The target was segregation/condensation protein A from Eubacteriales: MDYFKINKYSSIEENILYISKNIIELLKGSEKEFGKIVELYEKKFFTEMSVNIETSIYLAILFLFGIGKIDIENKKIKLVVE

The starting binder was a 125-residue nanobody: EVQLVESGGGLVQAGGSLRLFCAASGFTFSNAIMAWLRQAPGKRREWVAYILSSGRAEYADSVRDRFTISRDNAKNTVSLQMNSLKPEDTAIYFCAAFDIRIDPITGLLYDTLHWGQGTQVTVSS

The two are predicted to dock like this:
């Protein structure tokens, strides 16, 4: 089942890593709410029409939070500064 | 239900090595992204390494070339080989599991994020 296959990657995990990298780029300027991240992602990164990109962005945010690269506070998603 | 139990921590002199182990249960280990995080006193938690179900691994720059993450899907374990240890590596090391599922029929997201209790690593100068 390849619901989230993006043309460059063949697995859900690989797609999550790719999308995570792109989300980090979007967050370098400022913290953002989830909806704004989806909006900016769709404007900056073209994806295949068969991909539910919002679901993939949600998964990537959970991954980045789980490994400590982002924090979520008051519905804002921000990069963890080292 | 879900358990992540770290072991192998201890006191070691700078330049030495340690191998950490994480035993996992209560979820489908072979489908999870596994990770090691660490937290030094007075510092925020930071990632060290993660490893995909395929075996692809990524490392924080501070540990690249010194640490190696590996997994054994048959034994449900993940390990972290730590070489050339520095006092700056002193921290509590946590095993983490990131198990994201998409129901193939409904398309609904299913996710679990789990952390262990941690194991102390102390590197003396």

The site was a mostly helical surface, where target residues I12, I16, L17, L59, L62, F63 and I67 formed a hydrophobic patch bordered by acidic E13, E14 and D71. The nanobody met it with all three CDRs and part of its framework. Numbering is sequential along each chain and follows no antibody scheme. All structures and outcomes were computed, and none was confirmed by experiment. Each round was built on, and compared with, the best design so far, called the parent.

Round 1 assessed L52Y and S54M in CDR2, and the binder was predicted to fall far short of the parent. L52 had rested against target E13, E14 and L17, while S54 only grazed E13. The variant had no reliable pose, so crowding by the larger side chains was a plausible but unconfirmed cause.

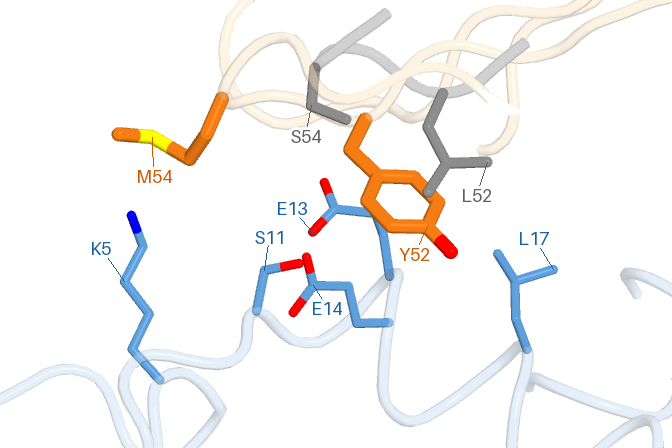
L52Y and S54M near target E13, E14 and L17, with old side chains in gray, new ones in orange and target residues in blue. Each close-up shows one of several predicted models, with close polar atoms joined by dashes; some don't hold up in repeat predictions, and the text doesn't count them.

In round 2, the predicted effect of A35M in CDR1 with L52G and S53H in CDR2 was weaker binding. A35 had brushed target I67, and S53 had hydrogen-bonded to target E13 through both backbone and side chain. No dependable placement emerged. Removing the leucine side chain or disturbing those bonds could each have contributed.

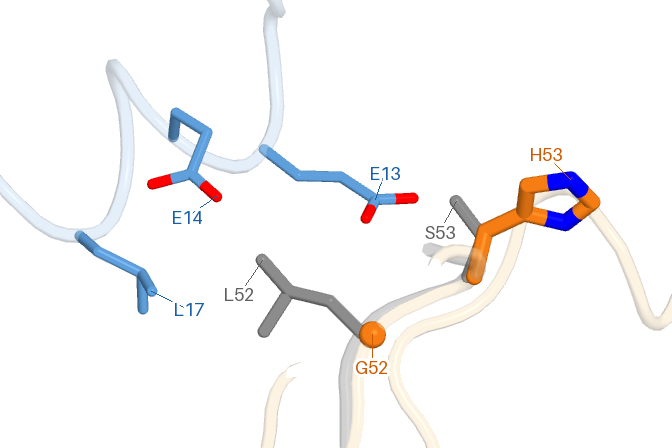
S53H and L52G laid onto the parent's pose, beside target E13, E14 and L17.

Round 3 put Y50M and L52F into CDR2, making what was predicted to be a far poorer binder than the parent. Y50 had lain across target L17, F63 and I67, sharing L17 with binder L52. The new arrangement was uncertain, but moving the aromatic bulk from position 50 to 52 may have spoiled the fit despite keeping both hydrophobic.

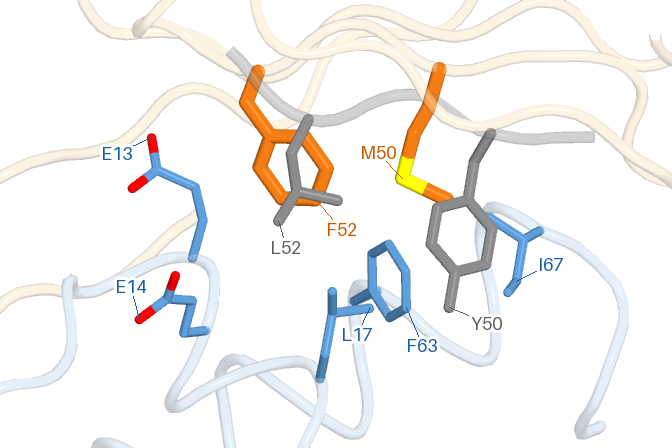
L52F and Y50M with target E13, E14, L17, F63 and I67.

With Y50W in CDR2 and I102L and L109N in CDR3, round 4 left predicted affinity greatly diminished. I102 had contacted target Y3 and F4, and L109 had met Y58 and L59. The variant could not be placed with confidence. An oversized ring at 50 and a polar amide against hydrophobic surface were both possible causes.

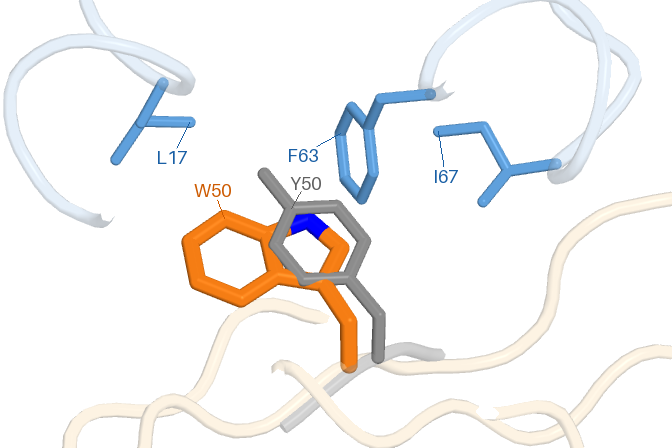
Y50W beside target L17, F63 and I67.

The round 5 variant, I33Q in CDR1 with Y50M, was modelled as a much weaker binder. I33 had sat against target E13 and F63, so both changes altered the cover over F63. No clear pose resulted, though glutamine would be expected to suit that ring less well than isoleucine.

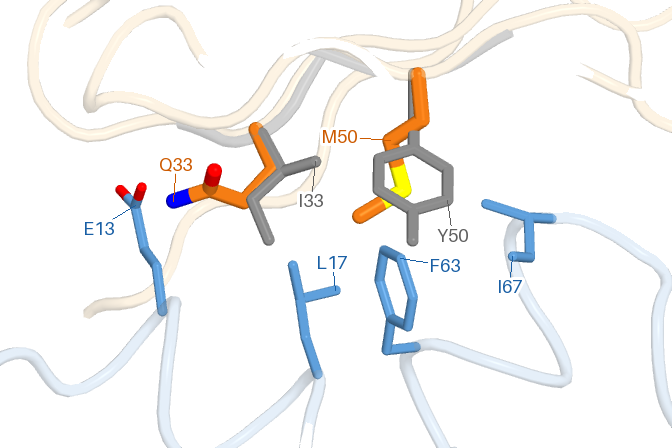
Y50M and I33Q overlaid on the parent's pose, with target E13, L17, F63 and I67.

Round 6 combined I33Y, L52K and S53N, and was expected to come out far behind the parent if tested. All three original residues had touched target E13. Lysine might have seemed a match for this acidic edge, but the complex was poorly defined, suggesting that charge could not replace a close fit.

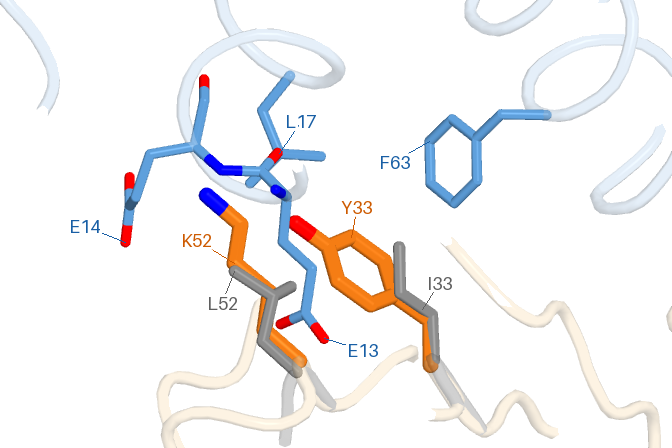
L52K and I33Y laid onto the parent's pose, near target E13, E14, L17 and F63.

Round 7 assessed R56V in CDR2 and F98M in CDR3, and the binder was predicted to underperform the parent. R56 had formed a salt bridge with target E14, and F98 had pressed against L62 and F63. The variant gave up both a charge and a ring, and its uncertain pose did not show which mattered.

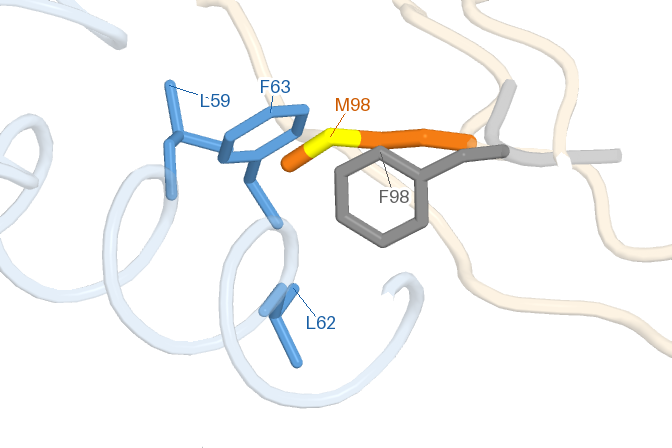
F98M with target L59, L62 and F63.

In round 8, the expected effect of N31P in CDR1 and Y50V in CDR2 was weaker binding. N31 had only skimmed target E13. Valine may have been too short to span target L17, F63 and I67, or proline may have distorted CDR1; there was no trustworthy structure to decide between them.

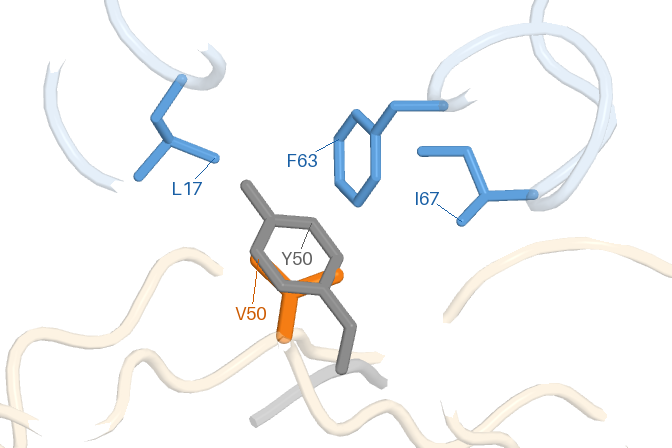
Y50V beside target L17, F63 and I67.

Round 9 placed Y50L in CDR2 and L113I in CDR3, giving a binder predicted to be on par with the parent. L50 kept target L17 and F63 but lost I67. L113 had leaned on target G66, whereas I113 lightly touched L62 and G66. A ring at 50 thus appeared dispensable in this pairing. The starting design remained the parent.

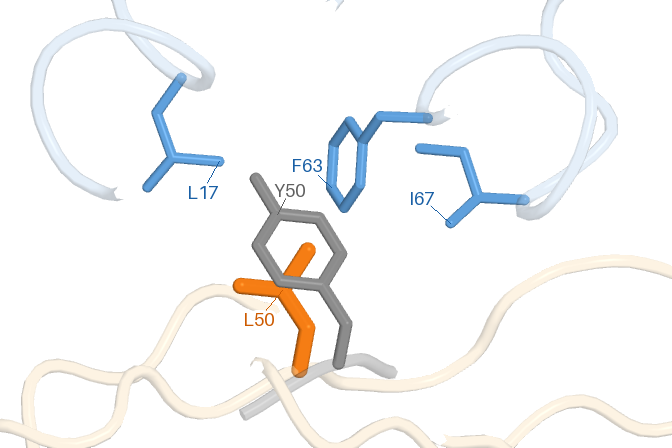
Y50L beside target L17, F63 and I67.

After I33L in CDR1 and I100A in CDR3, predicted affinity in round 10 was sharply reduced. I100 had reached target L59, which alanine would struggle to do, and leucine at 33 changed the branching next to target F63. Either could have loosened the hydrophobic contact, but the new pose was too uncertain to tell.

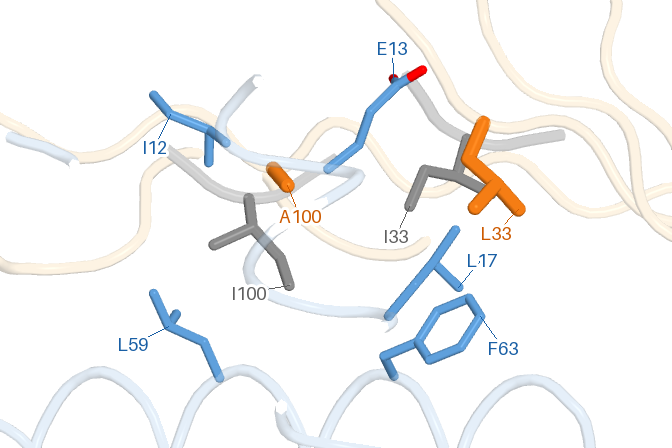
I33L and I100A among target I12, E13, L17, L59 and F63.

The round 11 variant, L109P with L113I in CDR3, was modelled as a stronger binder and became the parent. P109 kept leucine's contacts with target Y58 and L59, while position 113 shifted from G66 to L62. Binder I100 also gained target E13, and binder T112 gained L62. Proline may have steadied the loop in a useful shape, although neither change was tried alone.

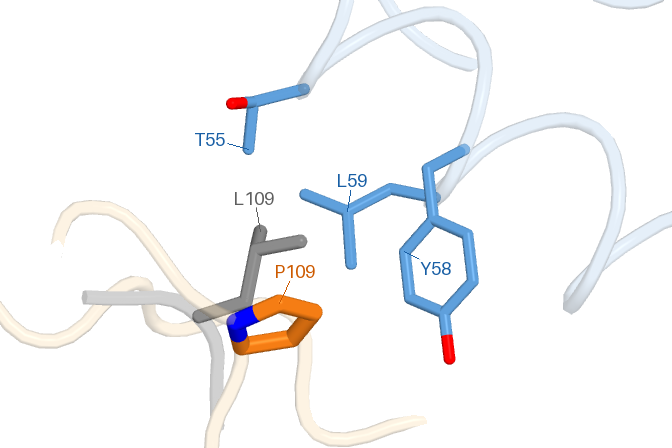
L109P with target T55, Y58 and L59.

Round 12 paired S53Y in CDR2 with I102Y in CDR3, and was expected to finish far behind the parent. In that parent, I102 lay against target T55 and L59, and S53 still bonded to E13. The variant found no convincing pose, perhaps because tyrosine could not reproduce serine's short reach to E13.

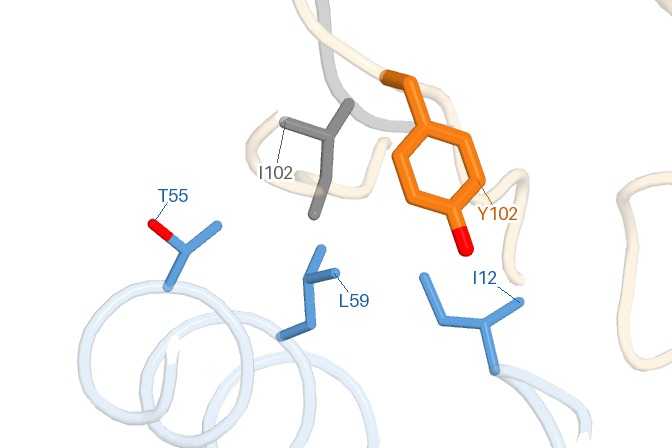
I102Y overlaid on the parent's pose, with target I12, T55 and L59.

Round 13 assessed S53G in CDR2 and F98H in CDR3, and the binder was predicted to trail the parent by a wide margin. Glycine removed the hydroxyl that had bonded to target E13, and histidine put a more polar ring where F98 had met target F63, G66 and I67. Both were plausible costs, though no reliable pose confirmed them.

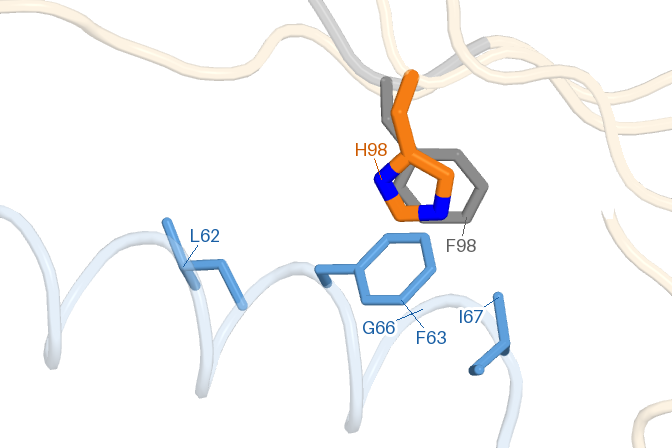
F98H beside target L62, F63, G66 and I67.

In round 14, the computed effect of L52I in CDR2 and the reversion P109L was weaker binding. I52 kept target E13 and L17 and added E14, while L109 kept L59 and traded Y58 for T55. Binder I100 lost target E13, and T112 and I113 lost L62, consistent with proline having organized CDR3. Elsewhere, binder Y50 gained target I67 and binder E58 formed a salt bridge with target K21, but the like-charged binder R56 also came close to K21.

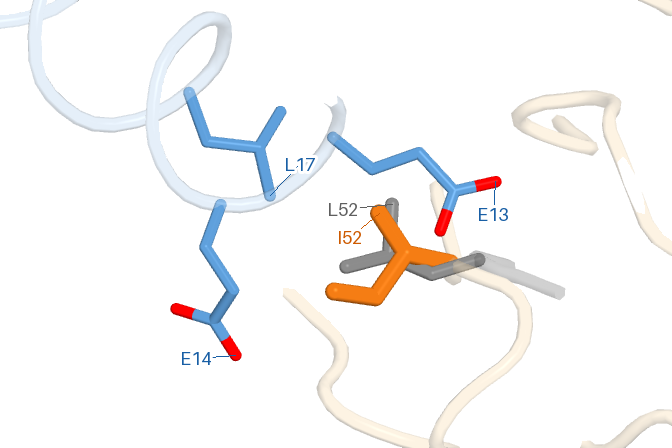
L52I with target E13, E14 and L17.

Round 15 put R56V into CDR2 and I102F and G107Q into CDR3, making what was predicted to be a better binder, which became the parent. F102 kept target L59 and reached I12 in place of T55. V56 lost the salt bridge to target E14, and Q107 made no lasting contact where glycine had grazed T55. Binder P109 gained target T55 and I113 gained G66, while binder E46 approached the like-charged target E82. The phenyl ring may have outweighed the losses, but its effect was not isolated.

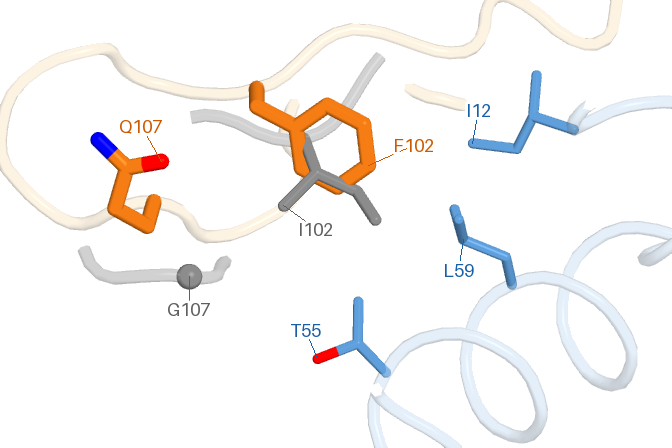
I102F and G107Q near target I12, T55 and L59.

With A32R in CDR1, S53Y in CDR2 and F102W in CDR3, round 16 left predicted affinity far below the parent's. A32 had lain at the fringe of target E13, S53 had bonded to it, and F102 had covered I12 and L59. All three replacements were larger and could have crowded the interface, whose new geometry remained unresolved.

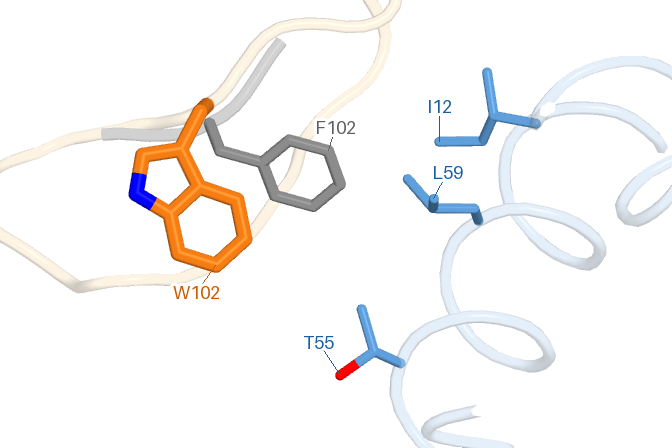
F102W beside target I12, T55 and L59.

The round 17 variant, V56R in CDR2 with D111A in CDR3, was modelled as a stronger binder and was kept. R56 restored the salt bridge to target E14. D111 had held no stable contact in the parent, whereas A111 brushed target L59 and L62. Binder P109 gained target I12 but lost Y58, F102 lost L59, and T112 lost L62. Both the restored charge pair and the removal of an acid beside hydrophobic surface may have helped.

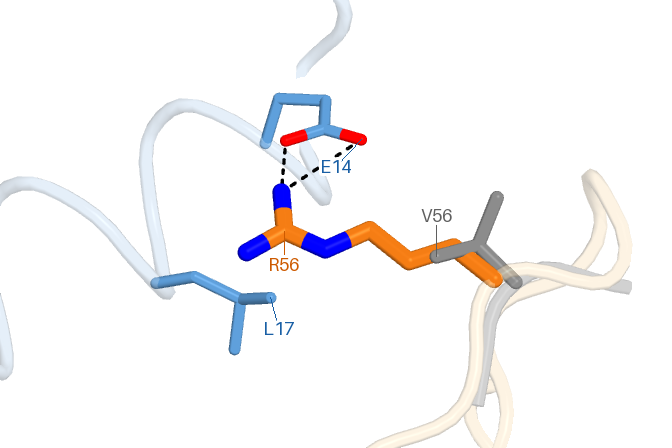
V56R with target E14 and L17.

The round 17 design was the best overall and was predicted to bind far better than the start, with moderate confidence in its modelled interface. It carried I102F, G107Q, L109P, D111A and L113I: EVQLVESGGGLVQAGGSLRLFCAASGFTFSNAIMAWLRQAPGKRREWVAYILSSGRAEYADSVRDRFTISRDNAKNTVSLQMNSLKPEDTAIYFCAAFDIRFDPITQLPYATIHWGQGTQVTVSS

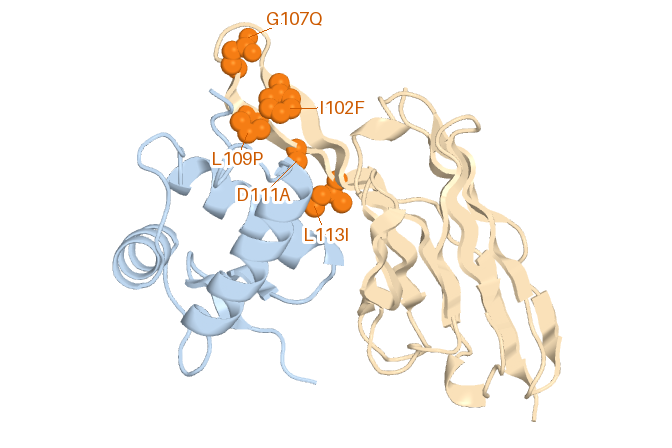
The final complex, with the target in pale blue, the binder in pale orange and side chains that differ from the start as orange spheres.

The predictions favored a binder that covered the hydrophobic patch with closely fitted side chains: I33 and F98 on target F63, L52 on L17, I100 on I12 and I16, and tyrosine or possibly leucine at 50. Along the acidic edge they favored a small hydrogen-bonding serine at 53 for target E13 and arginine at 56 for E14, although one improved variant did without that arginine. Framework L37 and W47 on target I67, and R44 paired with target D71, also formed part of the interface but were never varied.

Every predicted gain included a CDR3 change, and the preferred combination had phenylalanine at 102, proline at 109, alanine at 111 and isoleucine at 113. The predictions argued against combinations that replaced I33, L52, S53 or F98, shortened I100, or put methionine, valine or tryptophan at 50. Because changes always came in groups, these preferences were firmer for the combinations than for any single residue.